# Mutating a nanobody against a Roadblock/LAMTOR2 protein

A proline sits partway along a helical stretch of a Roadblock/LAMTOR2 domain-containing protein from Thermus, its ring offering a small nonpolar surface for a binder to lean on. Around it lie aliphatic side chains and threonines, with a lysine toward one side and an arginine toward the other. This was the site for a 116-residue nanobody.

Target sequence: MVGAEAIEALGREILEALKRRTGAEGEGYVLWGLTPAELITSLTGLAKEVPALVPRLPLYAERIRQGGFTLLVLLVGQEGEVYLVGTEAPLELLPRGVA

Starting nanobody: EVQLVESGGGLVQAGGSLRLSCAASGSISSPFVMGWYRQAPGKQRVVVASIFSDGKTTYSNSVKGRFTISRDNAKNTVYLQMNSLKPEDTAVYYCWLLDSDGNSYWGQGTQVTVSS

Predicted structure:
């Protein structure tokens, strides 16, 4: 999917900026969906593998929905700290043929 | 709209057990996650345990091995079996649900008090 590759590339640029600004060591994740609800589902799926996210699910889901975010970049530090950037991915980058 | 109703809280001596229930009314869009959070006096609300719609569970380190979260799909009800209770488990316990539409719901809470 050309759109998916473009969204991932944007997410990786944001992740690198986030690493530079925070100085944090940790694992980076790029999540996206066609809608805020799909992004929340992706986040819930990641939380099954990244325990540090579970306590934060109520807050992050609320912010994703209220902000209309479809792209979320996370940096999860070794002591469980979480840094994030949420945004609406440009429509021209989204995959076609799905309502 | 989904409503969550907790029950099963109360006063129990240290070493005892309690079972909390959380019944969800209405239709729940899958996939979802349900869980228990607790808030001790003067402290922040923190996660205790979660159960995902595919059955995977997670636990905070402070309760692992003592508490078990489970779900009855037929009744849309989540349980928290709390064994080997300690005074530090004293808190208001809240049920929480996040559905696939991104909606988050909280129950009103149930008090658990563990005496020494």

All structures here came from models, and effects on binding were predicted from those models, never measured. Numbering runs sequentially along each chain, without an antibody scheme.

At the start, the binder's Tyr37, Trp96 and Trp106 gathered around that proline, the target's Pro58, while CDR2 faced the target's Lys48. Each new design was made from, and compared with, the best so far, called the working design.

## The CDR2 edge and the CDR1 side

Carrying D54P, the binder was predicted to bind far worse than the starting design. Asp54 in CDR2 had formed a salt bridge with the target's Lys48, and with proline there, no reliable bound structure emerged. Proline removes the charge and restricts the backbone, and either could have been responsible.

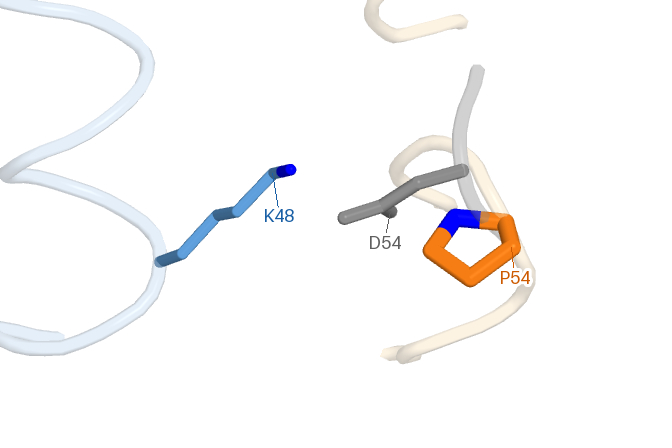
D54P beside the target's Lys48, with the old side chain in gray, the new one in orange and target residues in blue. Dashes in these pictures mark polar contacts in a single prediction; the description keeps to bonds found in a majority of the models.

In terms of predicted binding, P31Y with G102L was a large step backward. Pro31 in CDR1 had only grazed the target's Thr41, and Gly102 in CDR3 had brushed Ala37, Ile40 and Arg65. The variant could not be placed confidently. Both mutations added bulk and changed backbone flexibility, so neither could be blamed alone.

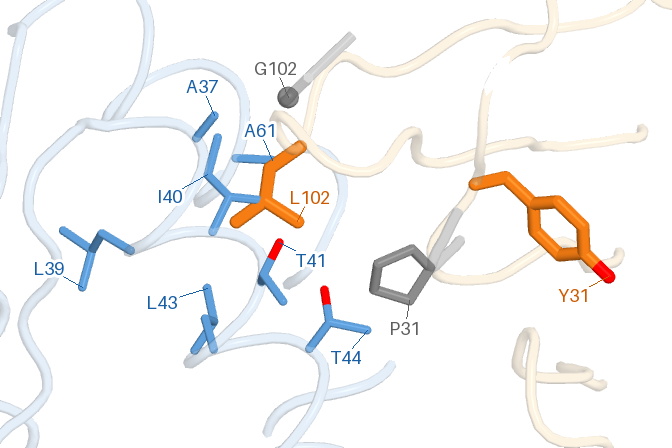
P31Y and G102L laid onto the earlier pose, near the target's Ala37, Ile40, Thr41 and Thr44.

## CDR3 around Arg65 and Pro58

Next came N103Y, and the predicted outcome was a gain of affinity. Asn103 in CDR3 had hardly reached the target's Arg65, whereas tyrosine packed against it. An aromatic face suits arginine's flat, charged tip, which may explain the gain despite lost packing between the binder's Tyr37 and the target's Pro58, and between its Leu98 and the target's Ile40. N103Y entered the working design.

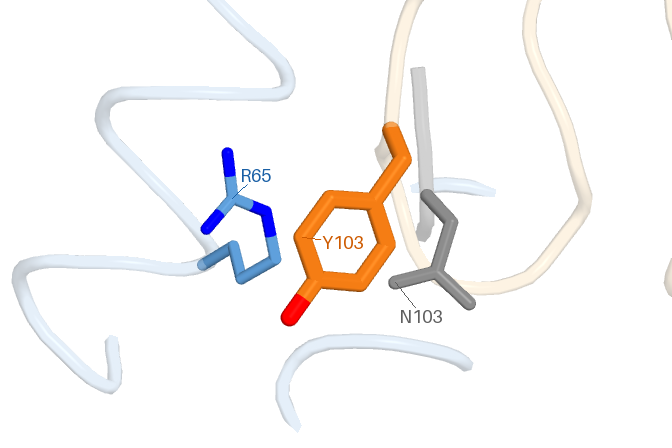
N103Y next to the target's Arg65.

With W96I, the binder was expected to bind far more weakly than the working design. Trp96 in CDR3 had rested on the target's Leu57 and Pro58, and the isoleucine variant had no convincing pose. Isoleucine is also hydrophobic, but it probably lacked the reach and broad face needed to cover this patch.

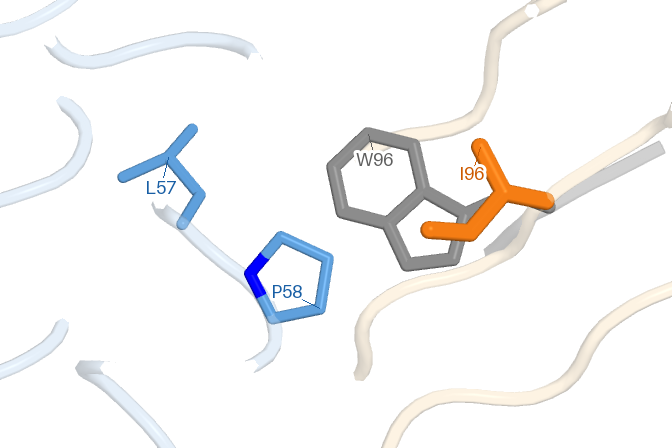
W96I facing the target's Leu57 and Pro58.

For modelled binding, Y103E was a step backward. Glutamate might seem a natural partner for the target's Arg65, yet it made only glancing contact where tyrosine had packed, and formed no salt bridge. The binder's Tyr37 and Leu98 regained their lost packing without making up the difference, suggesting that the ring was worth more.

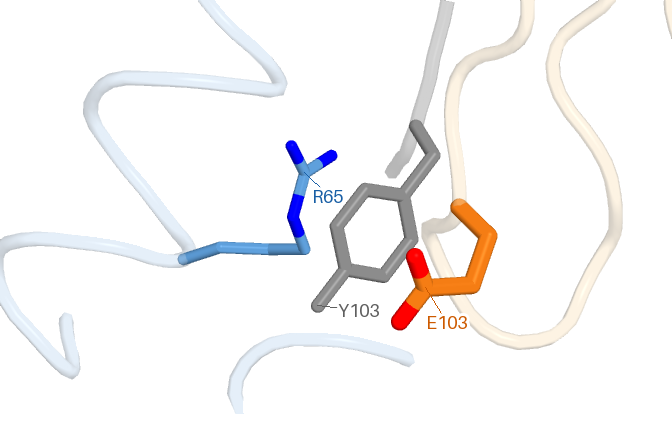
Y103E near the target's Arg65.

D101E and Y103P were tried together, with a predicted loss of affinity. Asp101 in CDR3 had skimmed the target's Ala37, Ile40 and Arg65, while glutamate held no lasting contact. Pro103 gave up most of the tyrosine's contact with Arg65. Elsewhere, the binder's Pro31 and Leu98 gained packing on Thr41 and Ile40, and its Tyr37 a hydrogen bond to the Val54 backbone. Losing the ring was a plausible cause, though the pair could not be separated.

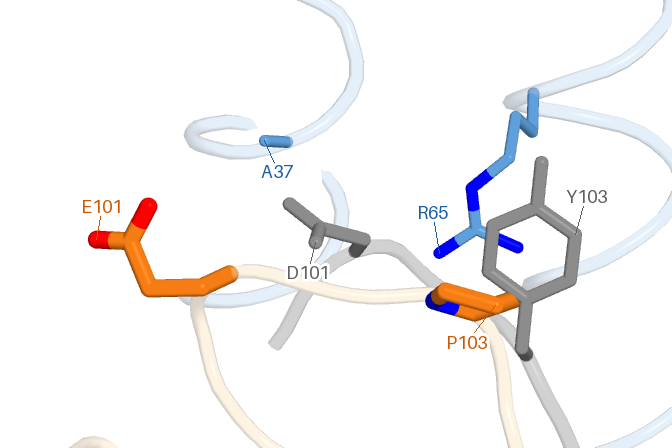
D101E and Y103P with the target's Ala37 and Arg65.

## The Thr44 face and its neighbors

Carrying F52N, the binder was predicted to bind far worse. Phe52 in CDR2 had lain across the target's Thr44, Ala47 and Lys48, whose methyl and methylene groups offer a largely nonpolar surface. Asparagine is small and polar, likely a poor cover for it, and the variant yielded no dependable complex.

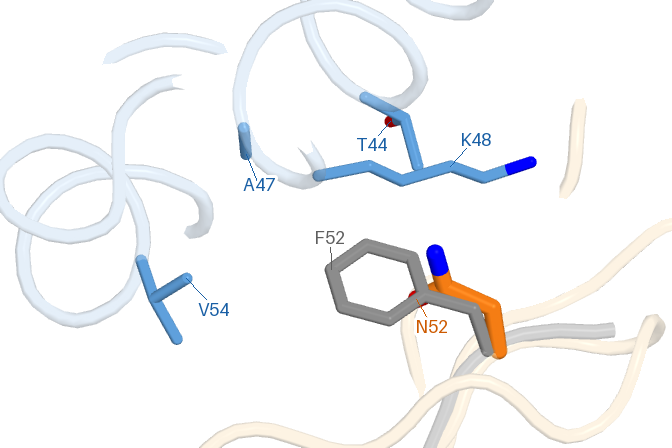
F52N opposite the target's Thr44, Ala47 and Lys48.

In computed binding, G102A was a setback. The binder's Gly102 had lightly touched the target's Ile40, Ala61, Glu62 and Arg65. Alanine packed on Ala37 and Ile40 and made a backbone hydrogen bond to Arg65, while the binder's Tyr37 and Leu98 recovered their packing. These added contacts did not explain the loss. Perhaps the loop needed a backbone shape that glycine adopts more easily.

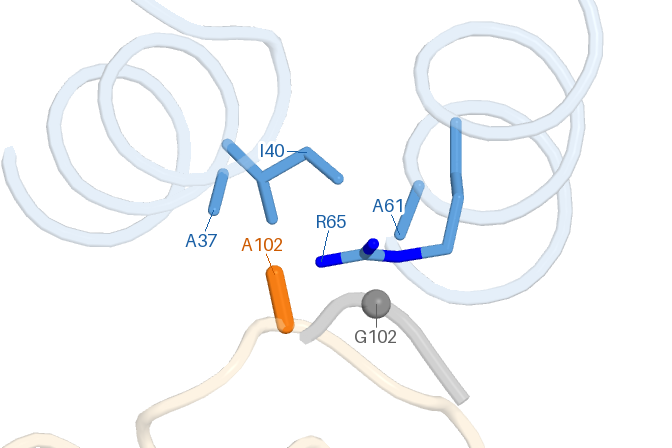
G102A among the target's Ala37, Ile40, Ala61 and Arg65.

For F52I, the prediction was a large loss of affinity. The binder's Phe52 had packed on the target's Thr44, Ala47 and Lys48, but isoleucine left the pose uncertain. Taken with the asparagine result, this suggested that hydrophobicity alone was insufficient and that the ring's size and shape mattered.

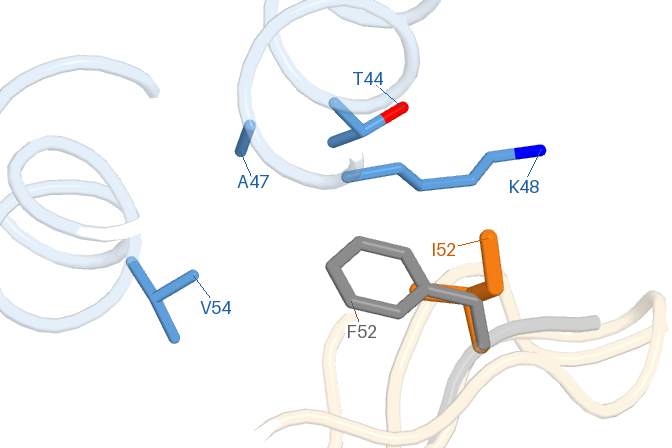
F52I laid onto the earlier pose, with the target's Thr44, Ala47 and Lys48.

With L98M, the binder was expected to bind much like the working design. Leu98 in CDR3 had packed on the target's Ala61. Methionine reached Leu57 instead, and the binder's Gly102 gained a backbone hydrogen bond to Arg65. This looked like an even trade between similar nonpolar side chains, and leucine stayed.

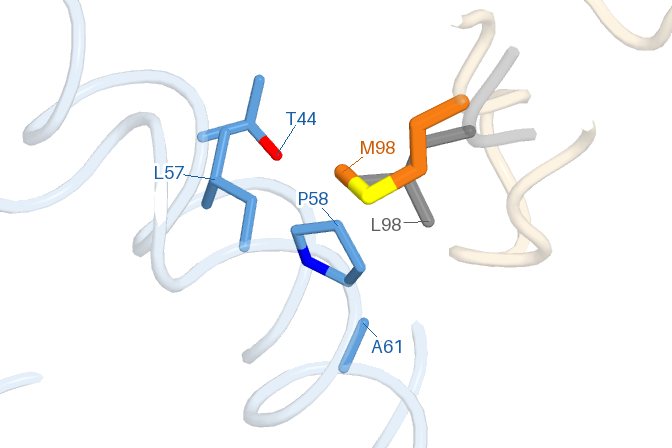
L98M near the target's Leu57, Pro58 and Ala61.

In terms of predicted binding, F52Y was a large step backward. Tyrosine kept the phenylalanine's packing on the target's Thr44 and Lys48 and added a hydrogen bond to the Thr44 backbone. However, it lost Ala47, and the binder's Lys56 lost a salt bridge with the target's Glu49. Accommodating the hydroxyl may have shifted a closely fitted ring, so even another aromatic was no substitute.

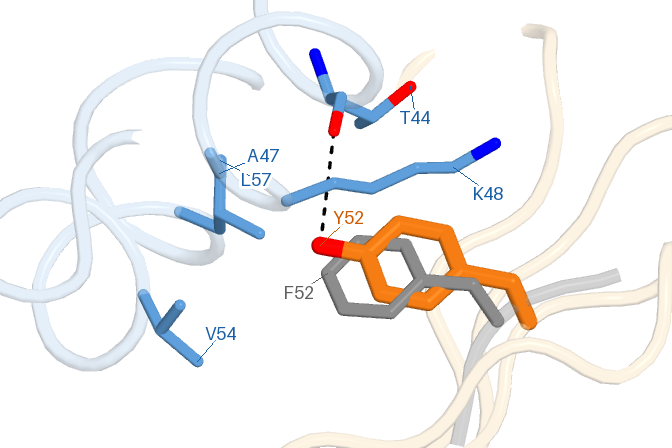
F52Y against the target's Thr44, Ala47 and Lys48.

## CDR2 along Lys48 and Val54

K56G came paired with Y103N, and the predicted outcome was lower affinity. Lys56 in CDR2 had packed on the target's Lys48 and paired with Glu49, whereas glycine made no stable contact. Asn103 replaced the tyrosine's packing on Arg65 with a hydrogen bond. Since this undid an earlier gain, the cost of removing Lys56 remained unclear.

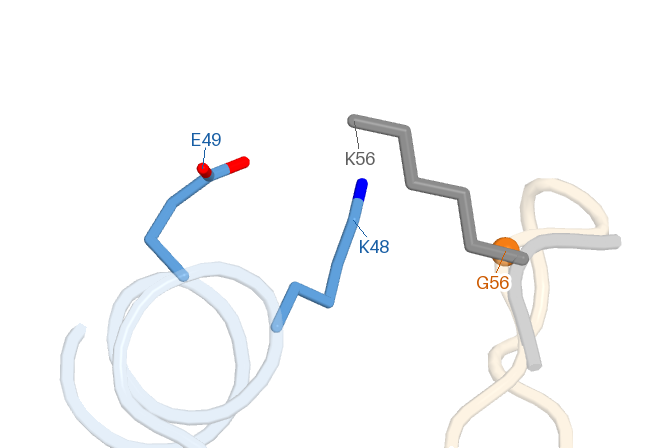
K56G near the target's Lys48 and Glu49.

Carrying K56R and T58L, the binder was predicted to bind far worse. Its Lys56 had engaged the target's Lys48 and Glu49, while Thr58, also in CDR2, had just brushed Val54. No trustworthy pose remained. Arginine kept the charge but brought a broader tip, and leucine added bulk with different branching. Either might have disturbed the fit.

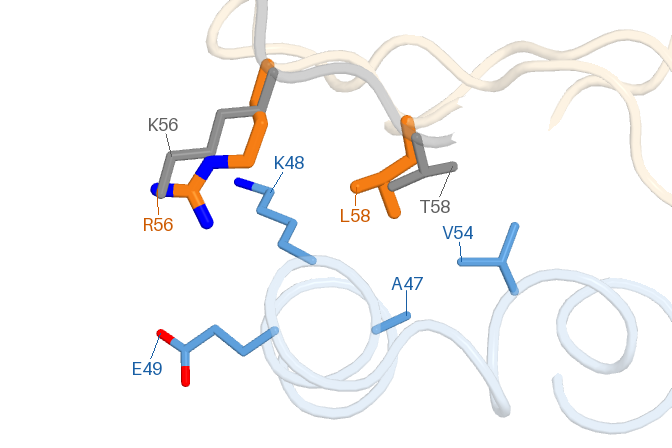
K56R and T58L with the target's Ala47, Lys48, Glu49 and Val54.

For modelled binding, S50G with T58A was a major setback. Both original CDR2 residues had only skimmed the target's Val54, yet the trimmed variant could not be positioned with confidence. Such light contacts did not account for the result. One or both side chains may have helped hold CDR2 in shape.

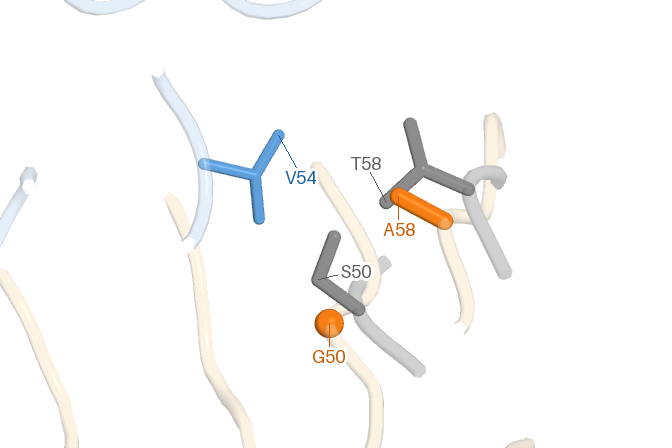
S50G and T58A beside the target's Val54.

## The surroundings of Pro58

The next design carried S104N, with a predicted gain of affinity. Ser104 in CDR3 had made only faint contact with the target's Pro58. Asparagine packed on it and hydrogen-bonded to its backbone, while the binder's Gly102 gained a backbone hydrogen bond to Arg65. The longer polar side chain apparently reached a carbonyl that serine had not. S104N joined N103Y in the working design.

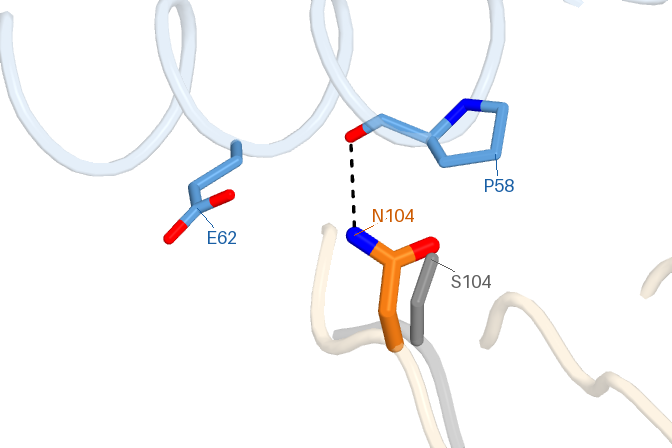
S104N near the target's Pro58 and Glu62.

With L98Y, the binder was expected to bind far more weakly than this updated design. Leucine had packed on the target's Ala61, whereas tyrosine hydrogen-bonded to Thr44 and packed on Thr44, Leu57 and Pro58. The binder's Val33 and Phe52 lost Thr44, and its Trp96 lost Leu57. Phe52 and Trp96 picked up Val54, and the binder's Thr58 met Pro51. Unlike the flexible methionine, the bulky ring seemed to displace useful neighbors.

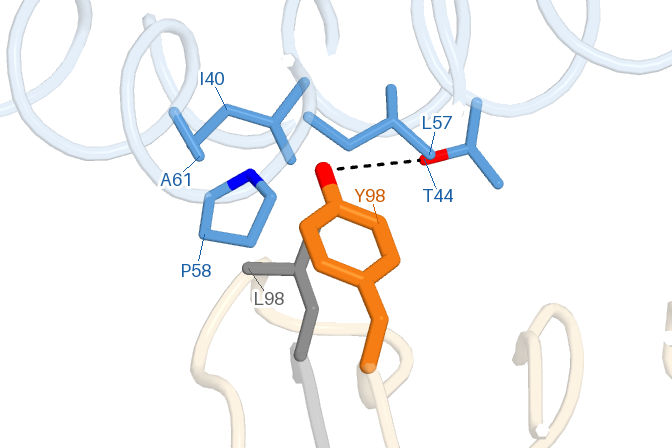
L98Y among the target's Thr44, Leu57, Pro58 and Ala61.

## The CDR1 and CDR2 flanks

In terms of predicted binding, F32L with T58I was an improvement. Phe32 in CDR1 had made no consistent contact, but leucine packed on the target's Ile40, Thr41 and Thr44, while the binder's Val33 lost its contact with Thr44. Where the binder's Thr58 had grazed Val54, isoleucine packed on Lys48, Pro51 and Val54. Isoleucine keeps threonine's branching next to the backbone, unlike the leucine and alanine tried in earlier pairs, and may have added nonpolar surface without reshaping CDR2. Neither mutation was tested alone, and both were kept.

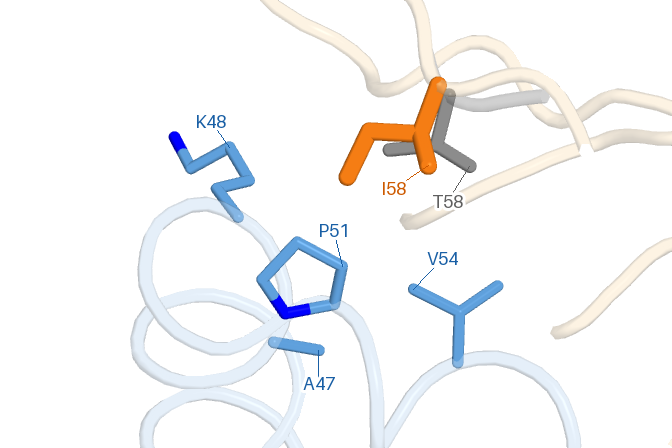
T58I with the target's Lys48, Pro51 and Val54.

## What this target wants

The best design carried F32L, T58I, N103Y and S104N. It had a confidently modelled interface and was predicted to bind far better than the starting nanobody.

Final nanobody: EVQLVESGGGLVQAGGSLRLSCAASGSISSPLVMGWYRQAPGKQRVVVASIFSDGKTIYSNSVKGRFTISRDNAKNTVYLQMNSLKPEDTAVYYCWLLDSDGYNYWGQGTQVTVSS

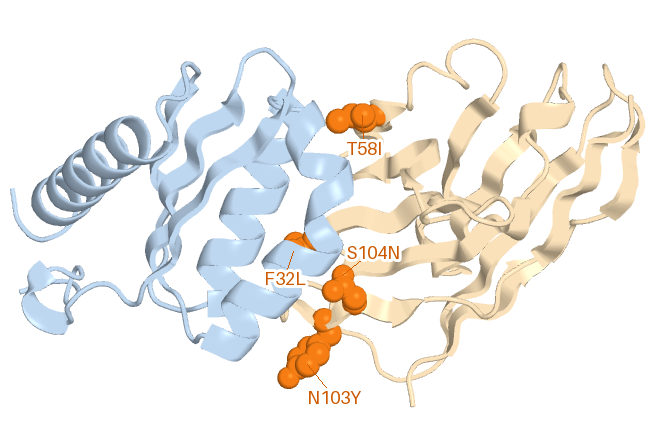
The final complex, with the target in pale blue, the binder in pale orange and the side chains that differ from the start as orange spheres.

The predictions favored aromatic side chains at three binder positions: Phe52 across the target's Thr44, Ala47 and Lys48, Trp96 over Leu57 and Pro58, and Tyr103 against Arg65. The binder's Tyr37, Trp106 and Val47, never varied, added packing on the target's Pro58 and Pro55.

Around these, the models preferred medium-sized nonpolar side chains in the binder: leucine or methionine at 98, and Leu32 together with Ile58 on the flanks. They also favored Asp54 paired with the target's Lys48, Asn104 reaching the target's Pro58 backbone, and glycine at binder position 102. The binder's Lys56 stayed against Lys48, though it was never changed on its own.

The predictions argued against replacing Phe52, even with tyrosine, and against shrinking Trp96. They also disfavored proline at binder position 54, a bulky ring at 98, alanine at 102 and glutamate at 103. New contacts alone were a poor guide, especially when they displaced existing packing on the target's Thr44, Ala47 or Leu57.